Nanobody substitutions against a Streptomyces ester cyclase

The site on this Streptomyces ester cyclase poses a problem of mixed chemistry. Its strands carry aliphatic side chains alongside histidines, arginines and a lysine, while the adjoining loops add phenylalanines, aspartates and backbone groups able to form hydrogen bonds. A binder has to fit this surface while making up for the water it displaces from any polar group it covers.

Target sequence: MRPAGTGGDPAFSDLRFPVLAAARNDEQIWVRLRMQGRHTGAFVRYRDGALDQAIPPTGREIDFEQIHVLELRDGKVIGHEAVRDDITMLGQLGVFPPAPPTALRMVAWRVTGRASRAAAQVTAEAARAAASLGA

Starting nanobody (VHH) sequence: QVQLVESGGGLVQAGGSLRLSCGASGTIDSSFLLGWYRQASGKQRELVASILIEDFIKYADSVKGRFTISRDNAKNTVYLQMNSLKPEDTAVYYCKALRFTQYGLYDYWGQGTQVTVSS

The predicted pose of the binder on its target:
Amino acid sequence: MRPAGTGGDPAFSDLRFPVLAAARNDEQIWVRLRMQGRHTGAFVRYRDGALDQAIPPTGREIDFEQIHVLELRDGKVIGHEAVRDDITMLGQLGVFPPAPPTALRMVAWRVTGRASRAAAQVTAEAARAAASLGA
Amino acid sequence: QVQLVESGGGLVQAGGSLRLSCGASGTIDSSFLLGWYRQASGKQRELVASILIEDFIKYADSVKGRFTISRDNAKNTVYLQMNSLKPEDTAVYYCKALRFTQYGLYDYWGQGTQVTVSS
Repeated sequence: MRPAGTGGDPAFSDLRFPVLAAARNDEQIWVRLRMQGRHTGAFVRYRDGALDQAIPPTGREIDFEQIHVLELRDGKVIGHEAVRDDITMLGQLGVFPPAPPTALRMVAWRVTGRASRAAAQVTAEAARAAASLGA
Repeated sequence: QVQLVESGGGLVQAGGSLRLSCGASGTIDSSFLLGWYRQASGKQRELVASILIEDFIKYADSVKGRFTISRDNAKNTVYLQMNSLKPEDTAVYYCKALRFTQYGLYDYWGQGTQVTVSS
């Protein structure tokens, strides 16, 4: 399970993260939440540093659980790990198991080079988002 | 991008009270850890109080029993009620939001509001 997959142009619109439960001690916060949204941009996933999947916008809704663990020092977050129910999310998008419309679009994107371009755009957007934290 | 704006700072006598407010531009419905930090002249920025959703709260030892953090999710606002103020509470107070995004976990900071406590 990789850390959160980053989209370029927003992969999901109407994004919400309702918290279901939390626990903490002086060193960690554990948060159980849902990630909810609609799949309106390209969503890319990597495996072993290489592009694994580029999922064209499907218009489908996602609603799946995640658990996040935040490492704290003096109240500041210094570390972050997550466990995500990605299998549920992929089912909601029609990727696993494959639904024909999703599968056909993914193949078209790979053979036309759009998958690679979407991944590059996603990487650039993630870099811009990360840079904004330094302001 | 979320912008945070603090208000409510000022000059107050020791023993007095102030209430700080931090409003967010736009919707901040996925922010789950909100907090206040302060920085006195020549010192490092330190945590004052933080609040997770549903009353999951932490205070610095130096302010326990005197300060109260709260949030109003409908207004995208976090508050810090500061009672029994002391000269050592003098600092610039910063609002912070920790937010889940599809790009990861990100911190957002306000510009700060000066609190000065005179004896």

Every effect on binding described here comes from a computed assessment of a modelled interface, and neither the structures nor the outcomes are measured. Residues are numbered sequentially along each chain, without an antibody numbering scheme.

In the starting model, the binder's CDR2 sets L52 against target V31, I53 against target V19, and F56 against target A22, A23 and R24, while K58 forms a salt bridge with target D26. In CDR3, F100 meets target F17, L33 and H68, and Q102 hydrogen bonds to the backbone of target F12. Further along that loop, L105 lies on target L70 and H80, and Y106 reaches target L133. Binder S30 in CDR1 and Y37 in the framework hydrogen bond to the target backbone at F17 and G75, respectively. Each round alters the parent sequence, meaning the best design so far, and is compared with it.

Round 1. Y106→A, in CDR3, improves predicted binding. The tyrosine rests on target L133, in a helix, whereas alanine has no lasting contact. The nanobody settles differently: binder I53 gains target V31, binder E54 gains target A22, and binder Q102 gains target A11. The hydrogen bond from binder S30 is lost, as are the contacts of binder F56 with target A22 and A23. Removing the bulky ring may let the rest of the interface sit better. A106 is carried forward.

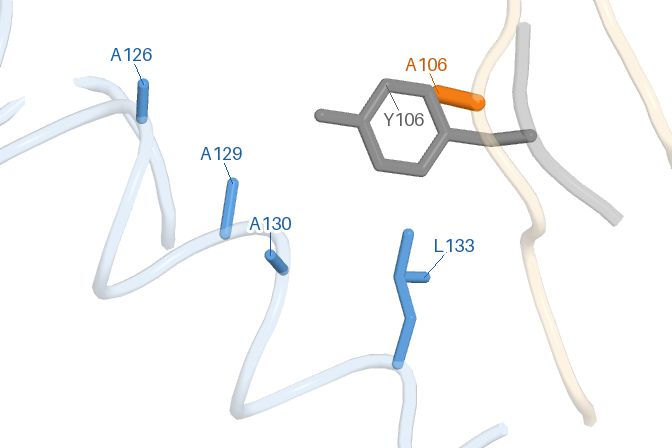
Y106→A is shown with the old side chain in gray, the new one in orange, and target A126, A129, A130 and L133 in blue. The close-ups each come from a single predicted structure, whose polar contacts are dashed; the description keeps to bonds found in a majority of the models.

Round 2. With L105→P in CDR3, the nanobody is predicted to bind more weakly. Proline touches target L70 and H80, as leucine does, but the pose changes and the contacts gained in round 1 disappear. A hydrogen bond from binder Y37 to the backbone of target G75 and a contact between binder L52 and target V19 apparently do not compensate. Proline is shorter than leucine and restricts the backbone, either of which could alter how the loop sits.

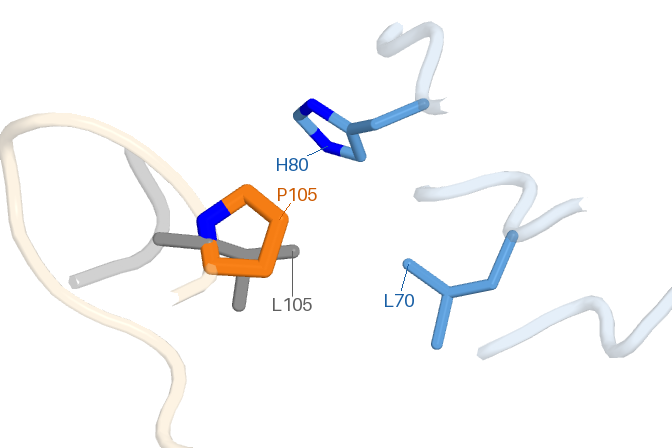
L105→P is shown beside target L70 and H80.

Round 3. I53→P, in CDR2, leaves predicted binding essentially unchanged. Both residues lie against target V19 and V31, and the variant adds contacts from binder E54 to target V19 and from binder F56 to target A22. The nonpolar proline ring seems an adequate partner for these valines, but it brings no advantage, and the parent sequence keeps I53.

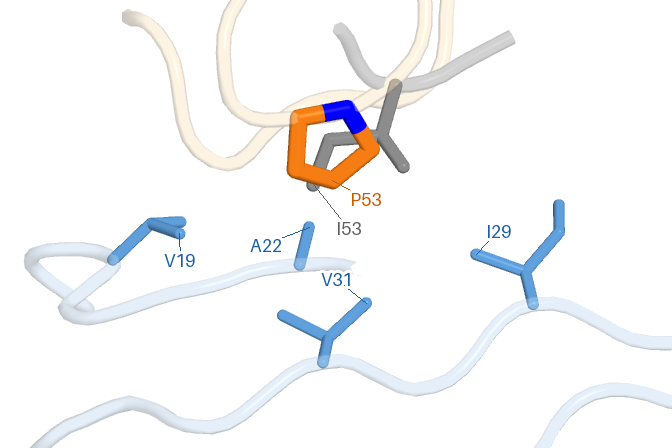
I53→P is shown with target V19, A22, I29 and V31.

Round 4. I51→L and L52→F are made together in CDR2, and predicted affinity increases. Position 51 has no persistent contact before or after. At position 52, leucine reaches only target I29 in the parent sequence, while phenylalanine spans target I29, L70 and L72. The pose adjusts, and binder F56 also comes to rest on target I29. A broad aromatic face covering aliphatic side chains is a plausible source of the gain, although this round does not separate the substitutions. Both join A106 in the parent sequence.

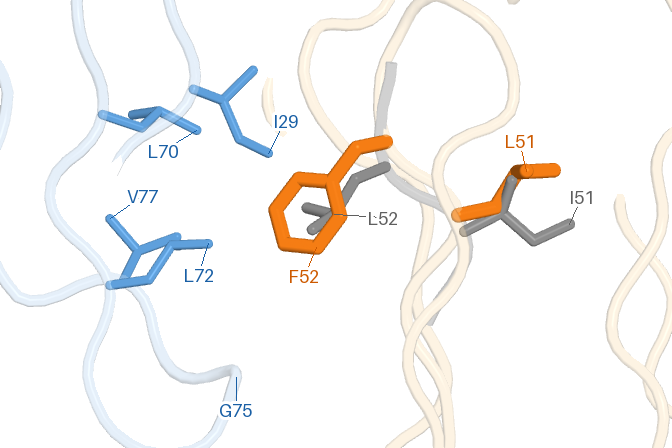
I51→L and L52→F are shown near target I29, L70, L72, G75 and V77.

Round 5. F52→I gives a design that is inferior by the score. Isoleucine holds on to target I29 but gives up L70 and L72, and binder L105 picks up target L70 as the nanobody moves. Because binder L51 is still present, this comparison shows that the phenylalanine matters in its own right. Neither leucine nor isoleucine spans the patch, which suggests that the ring's reach and shape count as well as its hydrophobicity.

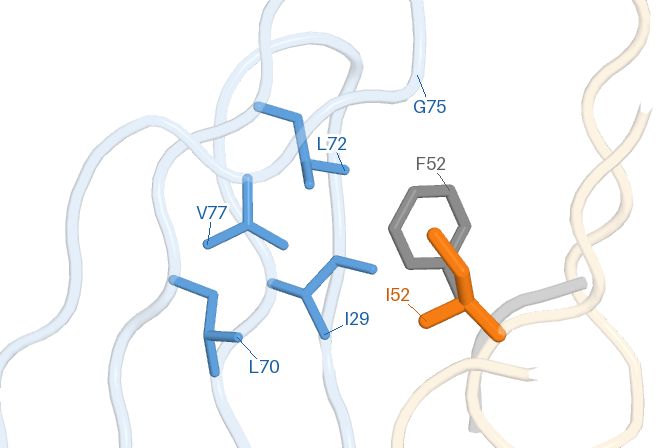
F52→I is shown with target I29, L70, L72, G75 and V77.

Round 6. L105→K, in CDR3, greatly reduces predicted binding. Lysine contacts target H80 just as leucine does, so although the pose changes, the contacts do not account for so large a loss. One possibility is that a charged amine is costly to remove from water in a spot that suits a hydrocarbon side chain.

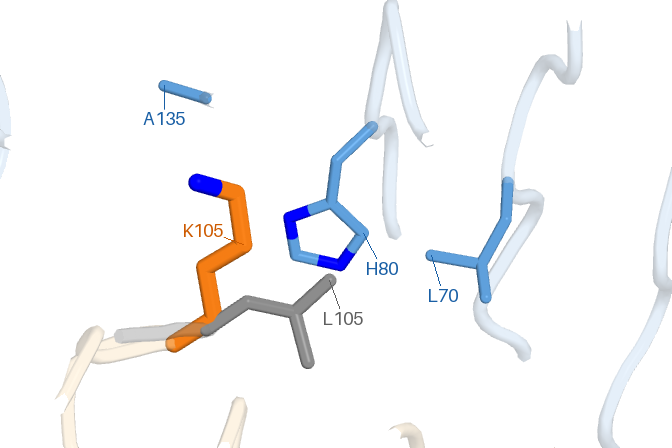
L105→K is shown near target L70, H80 and A135.

Round 7. The variant carrying T101→Y and L105→S, both in CDR3, is expected to be a much weaker binder. In the parent sequence, T101 only grazes target L15 and F17, and L105 lies against target H80. The variant cannot be placed reliably on the target, so its contacts are unknown. Added bulk at 101, the loss of nonpolar surface at 105, or both could be responsible.

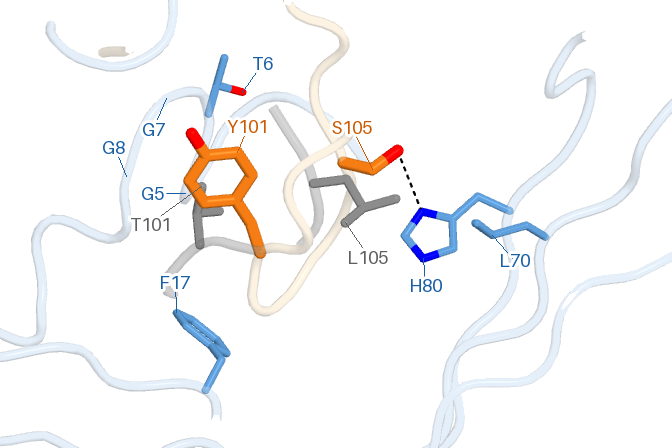
T101→Y and L105→S are shown with target G5 to G8, F17, L70 and H80.

Round 8. Predicted affinity decreases with F32→E in CDR1 and E54→T in CDR2. In the parent sequence, F32 covers target I29, V31 and L70, but glutamate finds no stable partner there. Binder E54 lies along target V19 and A22, which the shorter threonine hardly reaches, and the pose moves. A carboxylate is a poor chemical match for an aliphatic patch, but both substitutions remove packing, so the loss cannot be assigned to either alone.

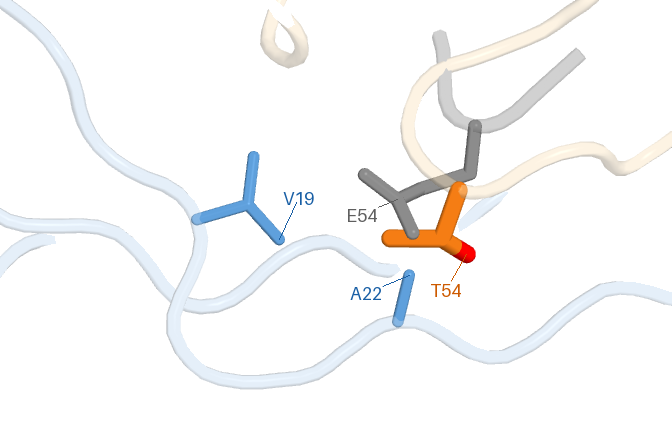
E54→T is shown beside target V19 and A22.

Round 9. L98→E, in CDR3, reduces predicted binding. Leucine sits against target L70, whereas glutamate loses that contact and only brushes target V77. The rest of the interface holds, which points to a local cause: a charged group probably cannot replace the hydrophobic cover that leucine gives this strand.

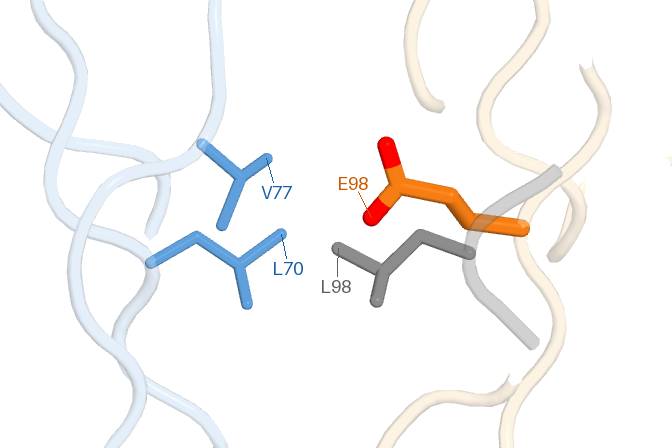
L98→E is shown with target L70 and V77.

Round 10. After L33→D in the binder's CDR1, the design is far inferior by the score. The leucine makes only glancing contact with target V77, and aspartate makes none that persists. The nanobody repositions, separating binder F52 from target L72 and binder I53 from target V31, and breaking the hydrogen bond from binder Q102 to the backbone of target A11. Binder Y103 gains target A129. Such scattered losses suggest that this leucine helps to support the binding loops.

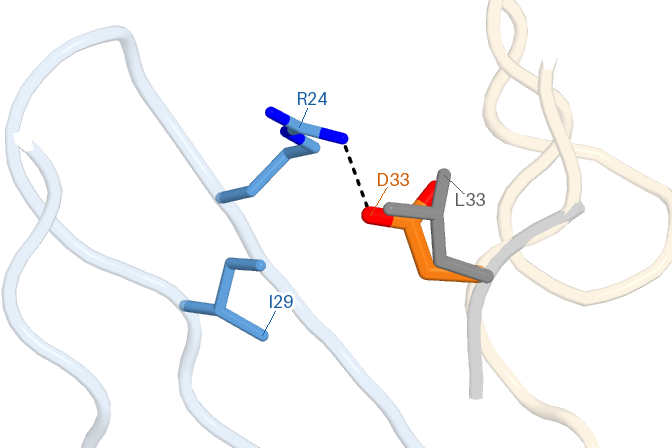
Binder L33→D is shown near target R24 and I29, with the old binder laid onto the new pose.

Round 11. F32→L and L33→F exchange neighbouring CDR1 side chains, and the result is predicted to bind more weakly. Leucine at 32 retains target L70 but not I29 or V31, while phenylalanine at 33 trades a faint contact with target V77 for a faint one with G75. In the altered pose, binder F56 also leaves target I29. The amino acid composition is the same, so where the ring sits appears to matter.

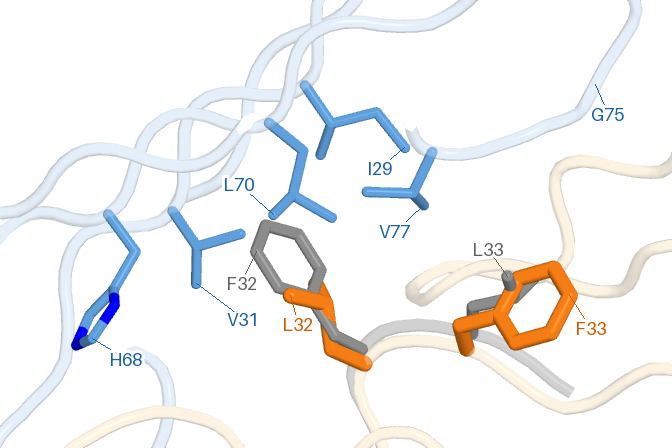
Binder F32→L and L33→F are shown with target I29, V31, H68, L70, G75 and V77.

Round 12. T101→G, in CDR3, lowers predicted affinity. Threonine skims target L15 and F17, and glycine skims only F17. So small a difference in contact explains little. The pose does change, and the flexibility of glycine may loosen the loop between binder F100 and Q102, both of which engage the target.

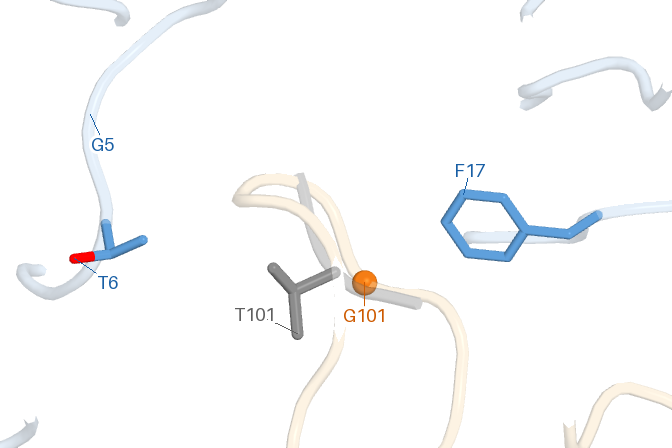
T101→G is shown near target G5, T6 and F17.

Round 13. Combining F32→L in CDR1 with R99→W in CDR3 is expected to give a weaker binder. The nanobody moves, and leucine at 32 again keeps target L70 while losing I29 and V31. Neither arginine nor tryptophan at 99 engages the target consistently. The resemblance to round 11 supports a role for binder F32, although an indirect effect of the tryptophan remains possible.

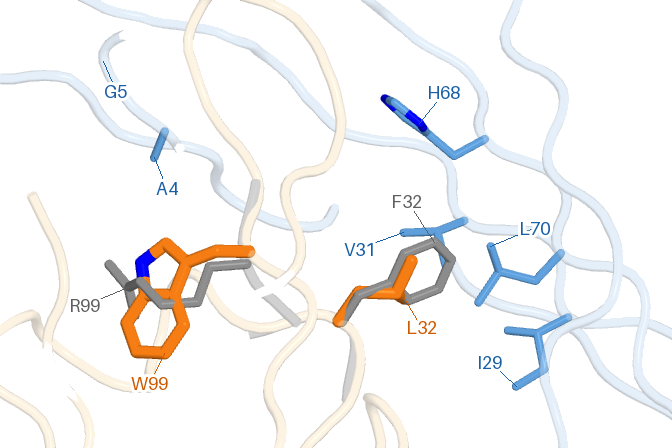
F32→L and R99→W are shown with target A4, G5, I29, V31, H68 and L70.

Round 14. With F100→D and A106→V in CDR3, predicted binding is sharply reduced. In the parent sequence, F100 nestles among target F17, L33 and H68, and A106 has no regular partner. The variant yields no dependable model of the complex. Putting a small, charged side chain into the largely nonpolar space filled by the ring is a likely cause, but the extra bulk at 106 may contribute.

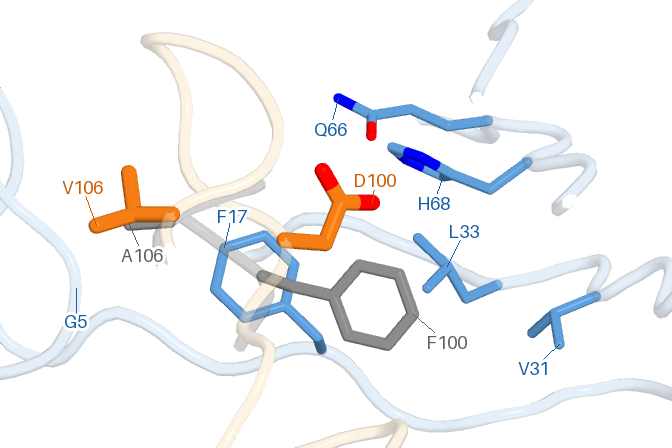
F100→D and A106→V are shown near target F17, V31, L33, Q66 and H68, with the variant laid onto the earlier design's pose.

Round 15. F32→Y in CDR1 and F100→M in CDR3 together cause a large decrease in predicted affinity. The pose changes, with tyrosine keeping target V31 and L70 but exchanging target I29 for target L33. Methionine keeps target F17 and H68 and loses target L33. Both substitutions look conservative, yet the hydroxyl may be awkward to bury, and a flexible methionine may fill the space less well than a ring. Their separate effects are unknown.

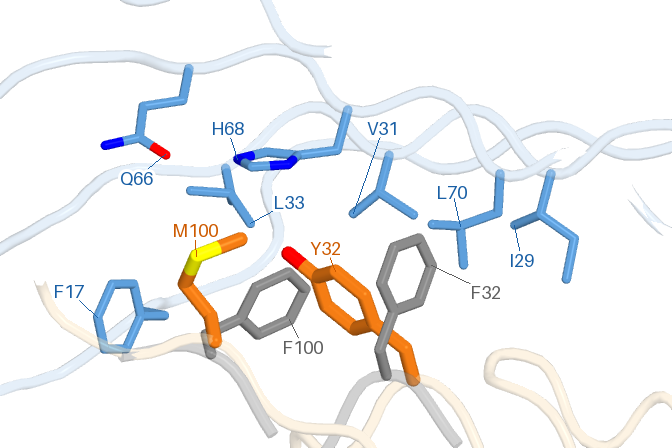
F32→Y and F100→M are shown with target F17, I29, V31, L33, H68 and L70.

Round 16. L105→V, in CDR3, is inferior by the score. Valine touches target L70 and L133 in addition to H80, the leucine's partner. As the nanobody resettles, binder Y37 hydrogen bonds to the backbone of target G75, and binder F52 gains target A22 and V31 but loses L72. Binder F56 parts from target I29, and binder K58 from target G75. The wider contact at 105 seems to come at the expense of the fit of CDR2.

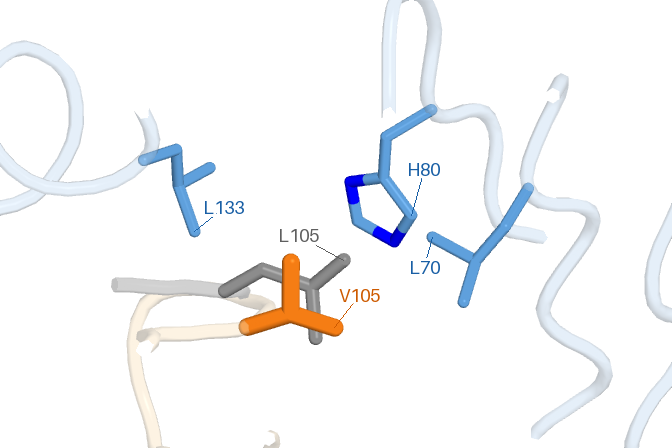
L105→V is shown beside target L70, H80 and L133.

Round 17. The F56→A variant, altered in CDR2, is predicted to bind more weakly. Phenylalanine lies against target R24 and I29, and alanine holds neither. The pose also changes, with binder F52 losing target L72 and binder I53 losing target V31. An aromatic face suits both arginine and aliphatic partners, and this one may also help to keep its CDR2 neighbours in place.

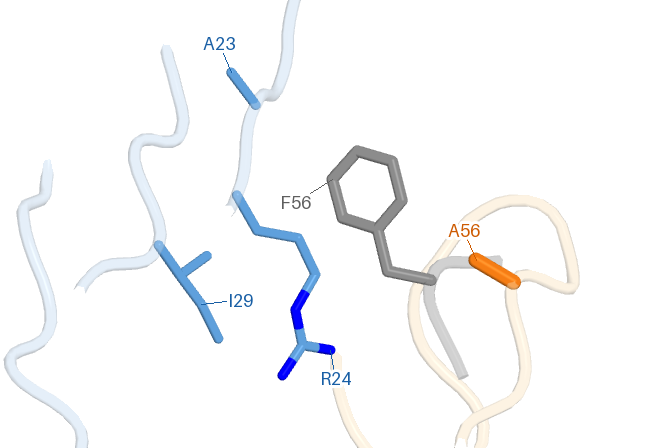
F56→A is shown with target A23, R24 and I29.

The best design overall is the parent sequence established in round 4, which carries I51→L, L52→F and Y106→A. It is predicted to bind much more tightly than the starting nanobody, and confidence in its modelled interface is moderate.

Final sequence: QVQLVESGGGLVQAGGSLRLSCGASGTIDSSFLLGWYRQASGKQRELVASLFIEDFIKYADSVKGRFTISRDNAKNTVYLQMNSLKPEDTAVYYCKALRFTQYGLADYWGQGTQVTVSS

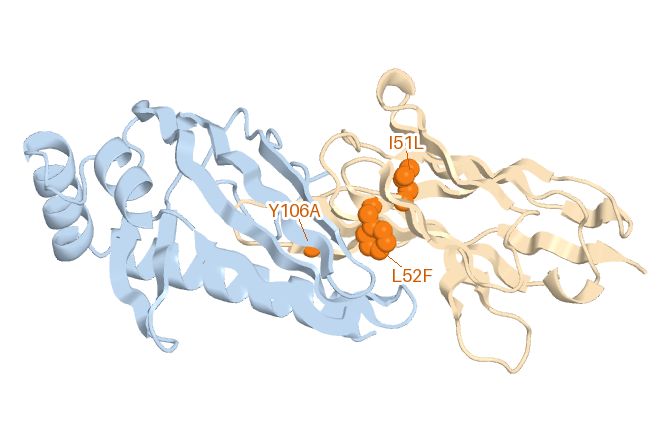
The whole final complex is shown with the target in pale blue, the binder in pale orange, and the side chains that differ from the start as orange spheres.

Against this target, the predictions favor aromatic cover of the nonpolar strand surface. Binder F52 spans target I29, L70 and L72, and binder F56 joins target I29 to R24, with single substitutions supporting both rings. Phenylalanine also appears preferred at binder position 32, over target I29, V31 and L70, and at 100, among target F17, L33 and H68, although that evidence comes from paired substitutions.

Around these rings, the models favor leucine at binder 98, against target L70, and at 105, against target H80, where even valine and proline fall short. Binder position 53 accepts isoleucine or proline, and 106 does better with alanine than with tyrosine. The final model also keeps the salt bridge from binder K58 to target D26 and has hydrogen bonds from binder Q102 to the backbone of target A11 and F12, though neither position is tested.

The predictions argue against putting charge in place of the binder's nonpolar interface residues, shrinking its contacting phenylalanines, or treating binder L33 and T101 as free to change simply because they make so little contact with the target.